Designing a minibinder for a Uri superfamily endonuclease

The starting design is a 93-residue minibinder: MSTTDFTIDVEPAPGSPNTLVATVRDADGNLVAELGFRRVPKDHIDADTAGYWAFEAVRDADGTLIAIDEGEIVTREEAEAVARRWAEALARR

Its target is a Uri superfamily endonuclease from Alphaproteobacteria: MSLPVGLRDCICGARWVSERTVAHLPDGPGSYVLLIRLPRRLPLDMPRLGNPVLSRGWYAYCGSAHGPGGIRARVSRHMRREKTLRWHVDRLTIAAGEVRAAAFADRGECDLVATLMQAGFTVPVSGFGSTDCRVCPAHLLRWPGQGATVVGSAVT

Predicted complex (target, then binder):
């Protein structure tokens, strides 16, 4: 399934891969963005963040990888549906209808968050994924664009 | 036989204190495997594991990813034992 047009172009130069093409990602260090489609509401069991409920739609998660296998290894795990729940983003990727990814070897996570917010992404859960970051409000963002090209879908 | 003599170095990745790398070499100094571990953050689902290390990946001497595993959460000292187990498994194939 192809990405929505506004979402595909949300970051200049992004080359989006799917589970089938994840081997095309670099195996060196750097940052990445996951695009995660939630097909339905997802309650998050995160008491310290107020047990938020994510609406259905597209989300972006910004991360980085510096170990063996680099970005490719890290993203390959994110794209697996069957995995032990370890990281909070696993809650989303296990429930996802679709996951896509792009690598950004020379950009930082917070720069990517800022870029996506400038493109209109919003923060659904303050503090999600940003424990080690003092600059970003969160490393999980929500794409607003489901109504961006369709008149009458701006409410709810 | 587990008589193979491995040298295992466990160090943080350059510029990334949240990534631990175990590098395994044989007696001749040849690379056998590299293993990656992610530091478990304080806000992890299981708070009792904060500051430990979660096994992430292993690749062989050719750079091929052999496994990406969410399994073991270990101390830094235990990471060497994990690396030895993988090196022994790779030597048998």
């Amino acid at each position: 399934m192809s990405l929505p047009v506004g979402l595909r172009d949300c970051i200049c130069g992004a080359r989006w891969v799917s589970e089938r093409t994840v081997a095309h990602l670099p195996d060196g260090p750097g940052s990445y963005v996951l695009l995660i489609r939630l097909p339905r509401r997802l309650p998050l069991d995160m008491p310290r963040l107020g047990n938020p409920v994510l609406s259905r739609g597209w989300y972006a998660y910004c991360g980085s990888a510096h170990g063996p296998g680099g970005i490719r290894a890290r993203v390959s795990r994110h794209m697996r549906r069957e995995k032990t729940l370890r990281w909070h983003v696993d809650r989303l990727t296990i429930a996802a209808g679709e996951v896509r990814a792009a690598a950004f070897a020379d950009r930082g996570e917070c720069d990517l968050v800022a870029t996506l917010m400038q493109a209109g992404f919003t923060v659904p859960v303050s503090g999600f994924g940003s424990t080690d970051c003092r600059v970003c409000p969160a490393h999980l963002l929500r794409w607003p664009g489901q109504g961006a090209t369709v008149v009458g879908s701006a409410v709810t | 036989m587990s008589t193979t003599d491995f040298t295992i170095d466990v160090e943080p990745a350059p510029g990334s204190p949240n990534t631990l790398v175990a590098t395994v070499r044989d007696a001749d100094g040849n690379l056998v495997a590299e293993l990656g571990f992610r530091r478990v953050p304080k806000d992890h689902i299981d708070a009792d594991t904060a500051g430990y290390w979660a096994f992430e990946a292993v690749r062989d001497a050719d750079g091929t990813l052999i496994a990406i595993d969410e399994g073991e959460i270990v101390t830094r000292e235990e990471a060497e034992a994990v690396a030895r187990r993988w090196a022994e498994a790779l030597a048998r194939r």

The binder's strands lie against target Pro68, Arg74 and Trp87, while its loops reach target Arg80 and the stretch from Thr84 to His88. All structures and outcomes here are computed predictions, untested by experiment. Below, residues belong to the binder unless marked as the target's.

Candidate 1 combines p.Arg38Ala, p.Ala54Ile and p.Glu70Arg. Arg38 touches target Arg74 and Trp87, Ala54 touches the same tryptophan, and Glu70 forms a salt bridge with target Arg80. How does it compare with the starting design on predicted binding?

Result: Behind it. Arg70 loses the bridge and only grazes target Thr84 and Arg86. A positive charge probably suits this basic patch poorly, though the other changes may contribute.

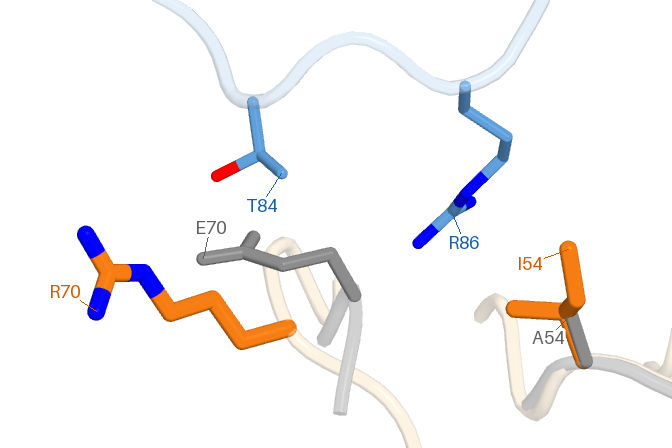
Changes p.Glu70Arg and p.Ala54Ile near target Thr84 and Arg86, with the old binder laid onto the new pose, old side chains gray, new ones orange and target residues blue. Here and below, any dashes link polar atoms that lie close in one sampled model; the text follows the consensus of the predictions, so the two can differ.

Candidate 2 makes only p.Arg38Phe, replacing an arginine that lies against target Trp87 and the like-charged target Arg74. Does this improve the fit?

Result: No, predicted binding worsens. Phe38 keeps both neighbors, but His44 and Ala54 lose touch with target Trp87, which may outweigh any relief from repulsion.

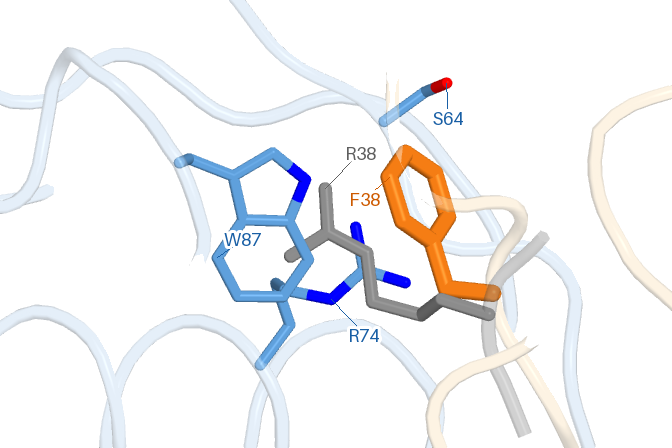
Change p.Arg38Phe with target Ser64, Arg74 and Trp87.

Candidate 3 joins p.Arg38Phe to p.Glu34Arg, p.Leu35Ala and p.Arg59Val. Glu34 and Arg59 rest on target Pro68, which Leu35 just brushes. Would it be a stronger or weaker binder?

Result: Stronger, by prediction, and it becomes the best design so far. Phe38 meets target Trp87, while Arg34 and Val59 meet target Pro68. Since Phe38 alone did worse, its companions seem to matter, perhaps because valine suits the nonpolar proline ring.

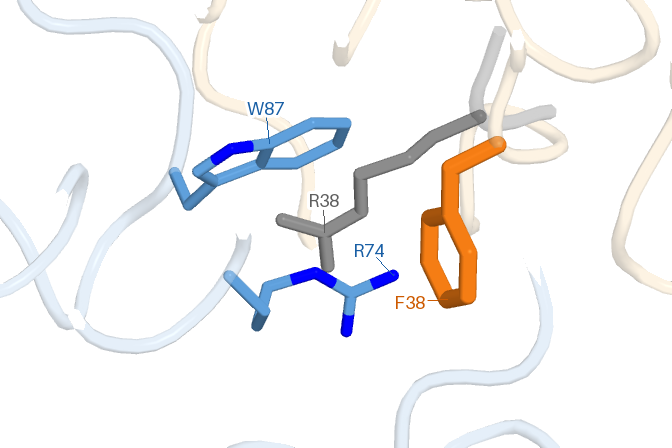
Change p.Arg38Phe with target Arg74 and Trp87.

Candidate 4 adds p.Tyr52Lys, p.Ile68Asp and p.Ile73Ala. Of the old residues, only Ile68 has steady contacts, touching target Arg77 and hydrogen bonding through its backbone to target Arg80. How does it stack up against the best design so far?

Result: Ahead on predicted binding, so all three changes are kept. Asp68 adds a salt bridge to target Arg80, and the binder shifts, bringing Phe38 against target Arg77 and Arg86. The new charge pair plausibly helps, but is not tested alone.

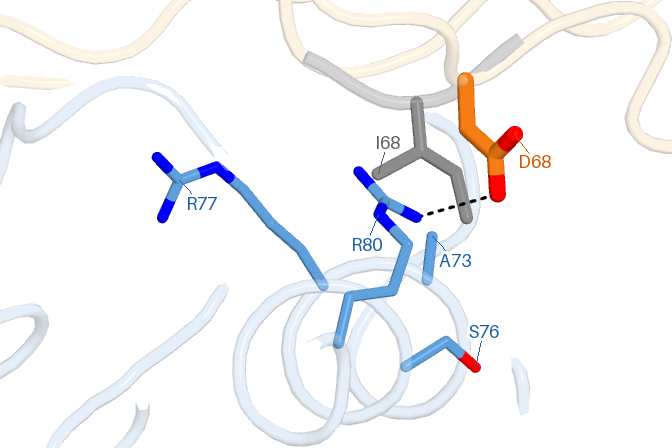
Change p.Ile68Asp with target Ala73, Ser76, Arg77 and Arg80.

Candidate 5 makes p.Ala91Val at a helix position with no lasting target contact. Does complementarity improve?

Result: No, predicted binding is essentially unchanged, probably because valine makes no steady contact either. Ala91 stays.

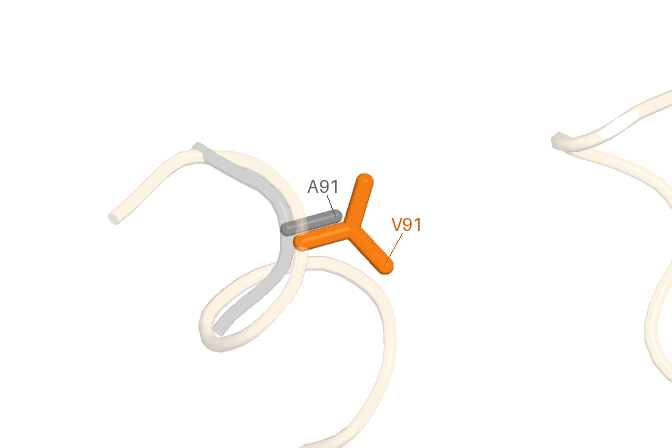
Change p.Ala91Val, with no target residue near enough to draw.

Candidate 6 makes p.Gly36Pro in a strand, where the glycine skims target Pro68. Should binding be stronger or weaker?

Result: Much weaker, by prediction. No reliable bound arrangement emerges. Proline restricts the backbone and lacks an amide hydrogen, so it may disrupt the sheet.

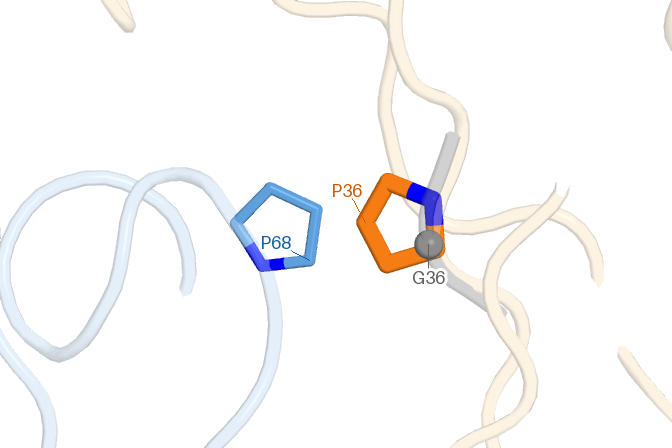
Change p.Gly36Pro beside target Pro68.

Candidate 7 makes p.Ala57Leu, where the strand alanine lightly touches target Pro68 and Ala73. Where does it stand on predicted binding?

Result: Far behind the best design so far. Leu57 presses on both residues, but Phe38, Val40 and Pro41 lose contacts with target Arg77, Arg86 and Trp87, respectively. The extra bulk may wedge the surfaces apart.

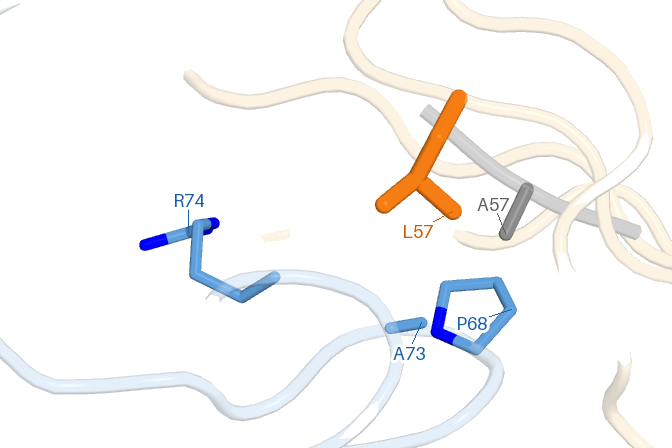
Change p.Ala57Leu with target Pro68, Ala73 and Arg74.

Candidate 8 makes p.Glu56Arg, at a strand residue salt-bridged to target Arg74. Do the surfaces match better?

Result: No, predicted binding worsens sharply. Arg56 finds no steady partner, most likely because repulsion has replaced attraction.

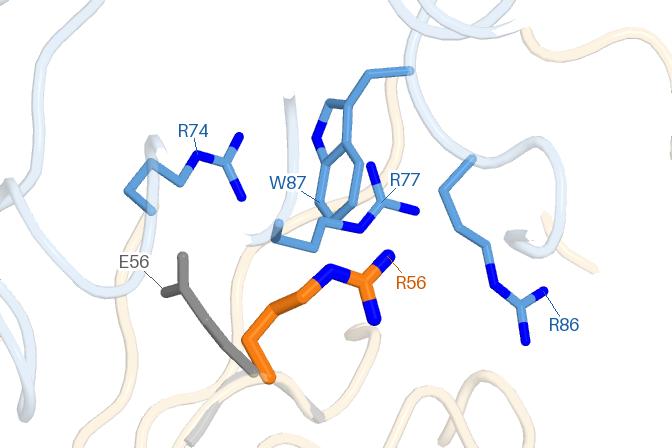
Change p.Glu56Arg with target Arg74, Arg77, Arg86 and Trp87.

Candidate 9 combines p.Arg34Leu, p.Arg39Glu, p.Glu56Pro and p.Glu70Met. Arg34 touches target Pro68 and Arg39 grazes target Trp87, while Glu56 pairs with target Arg74 and Glu70 with target Arg77 and Arg80. Is stronger or weaker binding expected?

Result: Much weaker. The binder shifts, and the salt bridges from both glutamates vanish. Their loss is a likely cause, perhaps compounded by proline in a strand.

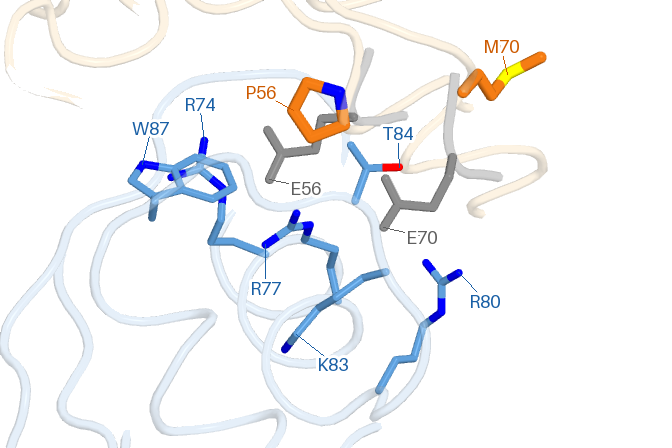
Changes p.Glu70Met and p.Glu56Pro with target residues including Arg74, Arg77 and Arg80.

Candidate 10 combines p.Val24Pro, p.Pro41Val, p.Glu56Leu and p.Glu78Gln. Pro41 rests on target Trp87 and His88, Glu56 pairs with target Arg74, and the others have no steady contact. How does its predicted binding compare with the best design so far?

Result: Far behind. Val41 meets target Thr131 instead, and Leu56 touches target Arg74 without pairing with its charge. Either could be responsible, as could the new strand proline.

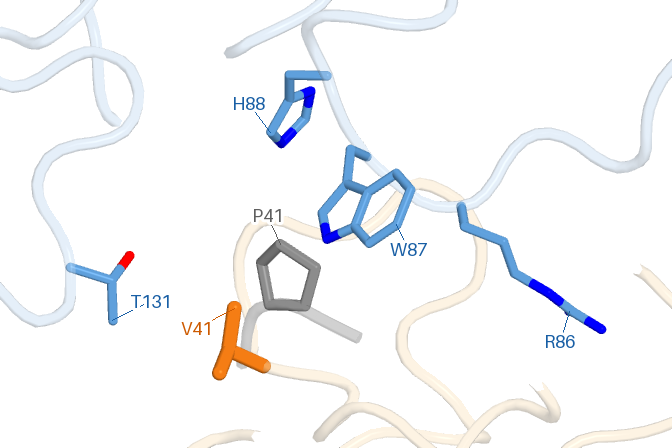
Change p.Pro41Val with target Arg86, Trp87, His88 and Thr131.

Candidate 11 makes p.Arg34Glu, restoring the original residue where Arg34 lies on target Pro68. Does the fit improve?

Result: No, predicted binding is about the same, and Arg34 stays. Glu34 also lies on the proline, suggesting that charge matters little here.

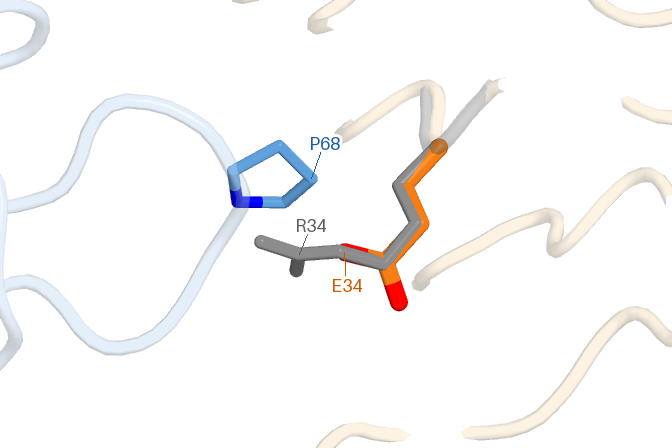
Change p.Arg34Glu beside target Pro68.

Candidate 12 makes p.Val40Ile, at a strand residue touching target Arg86. Would it bind more strongly or more weakly?

Result: More strongly, by prediction, and Ile40 is carried forward. It still touches target Arg86, while Asp43 gains a salt bridge to target Arg48, and Glu70 trades its bridge to target Arg77 for a hydrogen bond to target Thr84. The slightly larger side chain may settle nearby loops.

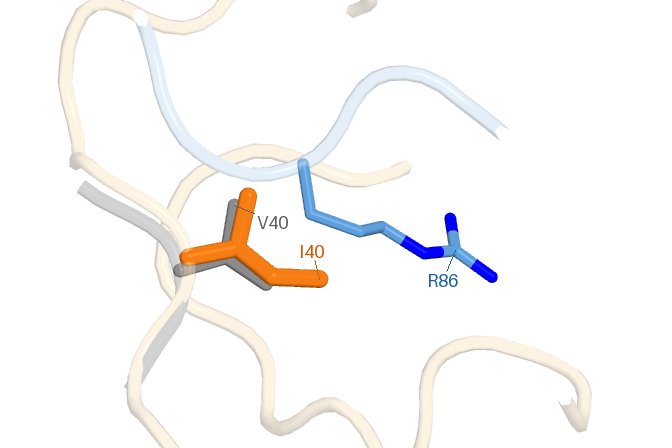
Change p.Val40Ile beside target Arg86.

Candidate 13 combines p.Phe38Met, p.Asp43Ala and p.Val59Tyr. Phe38 sits among target Arg77, Arg86 and Trp87, Asp43 bonds to target Arg48 and His88, and Val59 touches target Pro68. How does it fare against the best design so far?

Result: Far behind on predicted binding. The binder shifts, Ala43 loses both bonds, and Met38 touches target Arg74 and Trp87. Tyr59 additionally reaches target Gly69 and Ala73, which apparently cannot compensate.

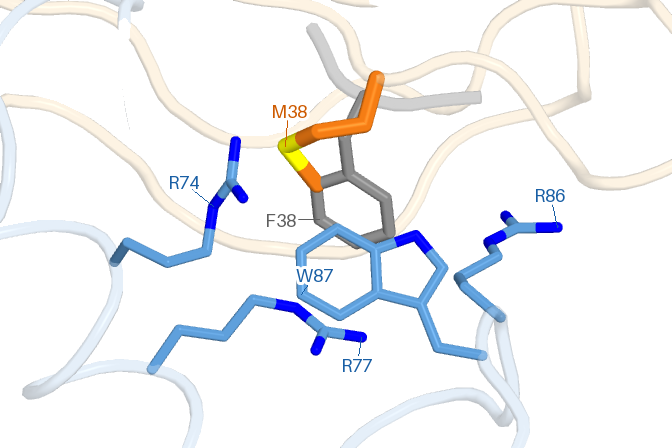
Change p.Phe38Met with target Arg74, Arg77, Arg86 and Trp87.

Candidate 14 makes p.Ser16Arg, at a loop residue touching target His66. Is the interface more complementary?

Result: No, predicted binding holds about level, and Ser16 stays. Arg16 adds a hydrogen bond to target His66, perhaps offset by the cost of ordering a long side chain.

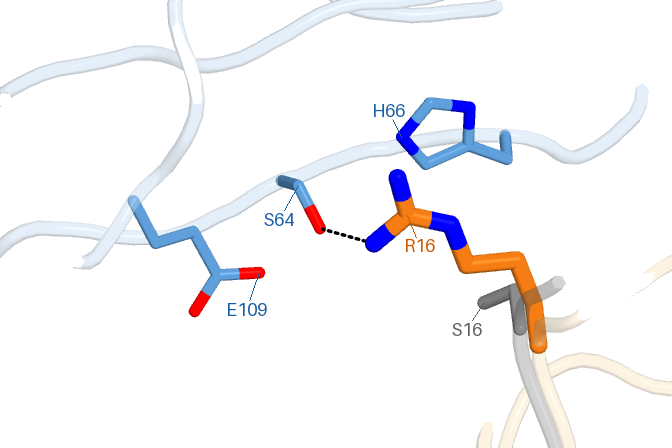
Change p.Ser16Arg with target Ser64, His66 and Glu109.

Candidate 15 restores three starting residues through p.Arg34Glu, p.Ala35Leu and p.Phe38Arg. Arg34 and Ala35 lie by target Pro68, and Phe38 against target Arg77, Arg86 and Trp87. Is it predicted to be a stronger or weaker binder?

Result: Weaker. Arg38 keeps target Trp87 but sits near the positive target Arg74. Since p.Arg34Glu alone made little difference, position 38 is the likeliest cause, though Leu35 is not excluded.

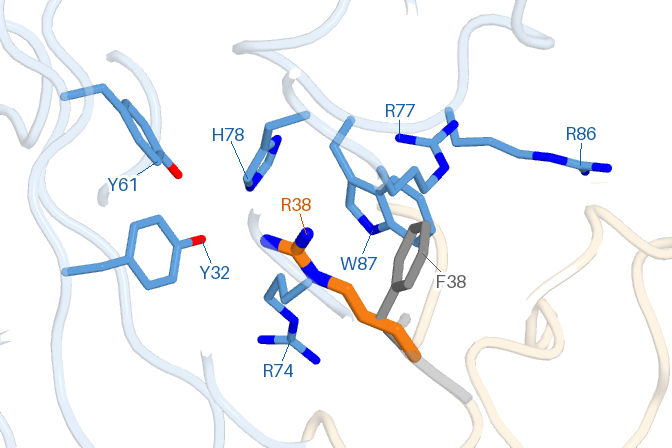
Change p.Phe38Arg with target residues including Arg74, Arg77, Arg86 and Trp87.

Candidate 16 combines p.Asn18Gly, p.Arg39Lys, p.Ile40Leu and p.Glu72Lys. Asn18 hydrogen bonds to target Asp132, Arg39 grazes target Trp87, and Ile40 rests on target Arg86, which Glu72 brushes. Where does its predicted binding fall?

Result: Far behind the best design so far. Leu40 keeps its contact, but Gly18 loses the hydrogen bond and Pro41 leaves target Trp87. The lost bond, altered branching and added positive charge could each contribute.

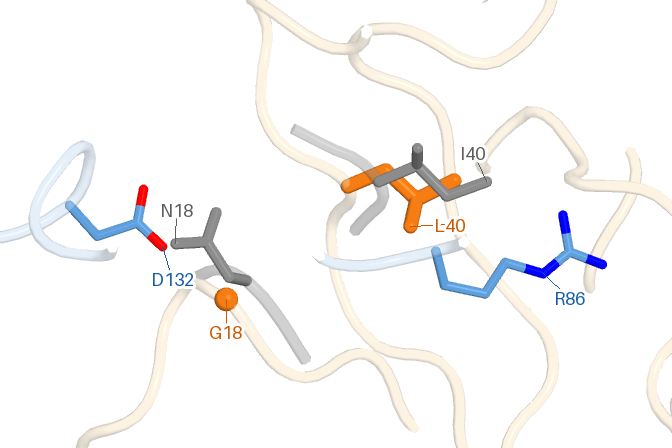
Changes p.Ile40Leu and p.Asn18Gly with target Arg86 and Asp132.

Candidate 17 combines p.Arg34Asp, p.Thr49Ser, p.Glu56Ala and p.Glu70Tyr. Arg34 touches target Pro68, Thr49 skims target Arg86, and the glutamates bond to target Arg74 and Thr84, respectively. Does complementarity improve?

Result: No, predicted binding is far worse. Ser49 gains a hydrogen bond to target Arg86 and Tyr70 lies on target Arg77, but losing both glutamates probably matters more.

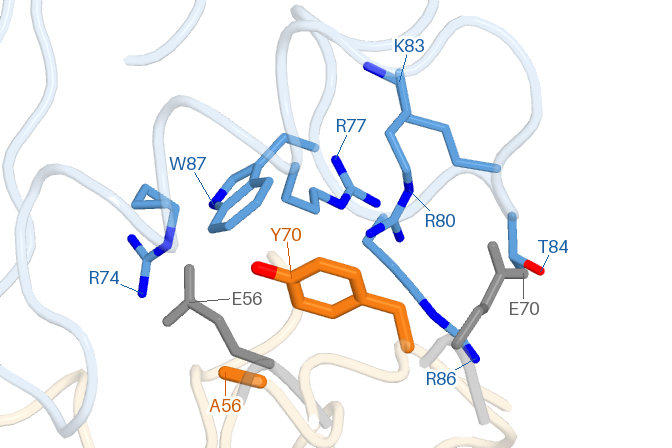
Changes p.Glu70Tyr and p.Glu56Ala with target residues including Arg74, Arg77 and Thr84.

Candidate 18 combines p.Phe38Leu, p.Ile45Met and p.Val59Ala. Phe38 contacts target Arg77, Arg86 and Trp87, Ile45 target Pro47, and Val59 target Pro68. Should binding strengthen or weaken?

Result: It is predicted to weaken greatly. Leu38 touches target Arg74 and Trp87, Met45 moves to target Leu85, and Ala59 hardly reaches target Pro68. Asp43 and Asp68 lose their salt bridges too, suggesting that nonpolar shape helps align the charged contacts.

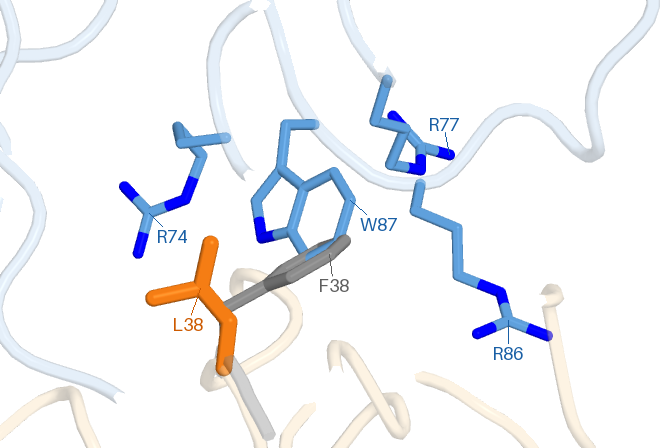
Change p.Phe38Leu with target Arg74, Arg77, Arg86 and Trp87.

The best design overall is candidate 12, predicted to bind far better than the start, with a confidently modelled interface. It carries p.Glu34Arg, p.Leu35Ala, p.Arg38Phe, p.Val40Ile, p.Tyr52Lys, p.Arg59Val, p.Ile68Asp and p.Ile73Ala.

Its sequence is: MSTTDFTIDVEPAPGSPNTLVATVRDADGNLVARAGFFRIPKDHIDADTAGKWAFEAVVDADGTLIADDEGEAVTREEAEAVARRWAEALARR

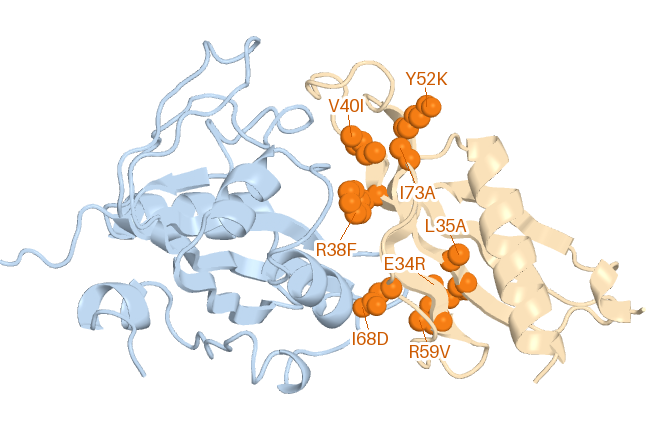
The final complex, with the target pale blue, the binder pale orange and side chains that differ from the start as orange spheres.

The predictions favor acidic side chains facing this arginine-rich target. The clearest case is Glu56 against target Arg74. Combined changes also support Asp68 against target Arg80, Asp43 against target Arg48 and His88, and Glu70 beside target Lys83 and Thr84.

Among those charges, they favor nonpolar residues of well-matched shape: Ile40 on target Arg86 and, with less direct evidence, Val59 on target Pro68 and Phe38 on target Trp87. Phe38 is favored only alongside other changes. The substitutions tried alone at positions 16, 34 and 91 matter little. The predictions argue against proline in the contacting strands, bulk at position 57, and positive charge at position 56 or, probably, at 38 and 70.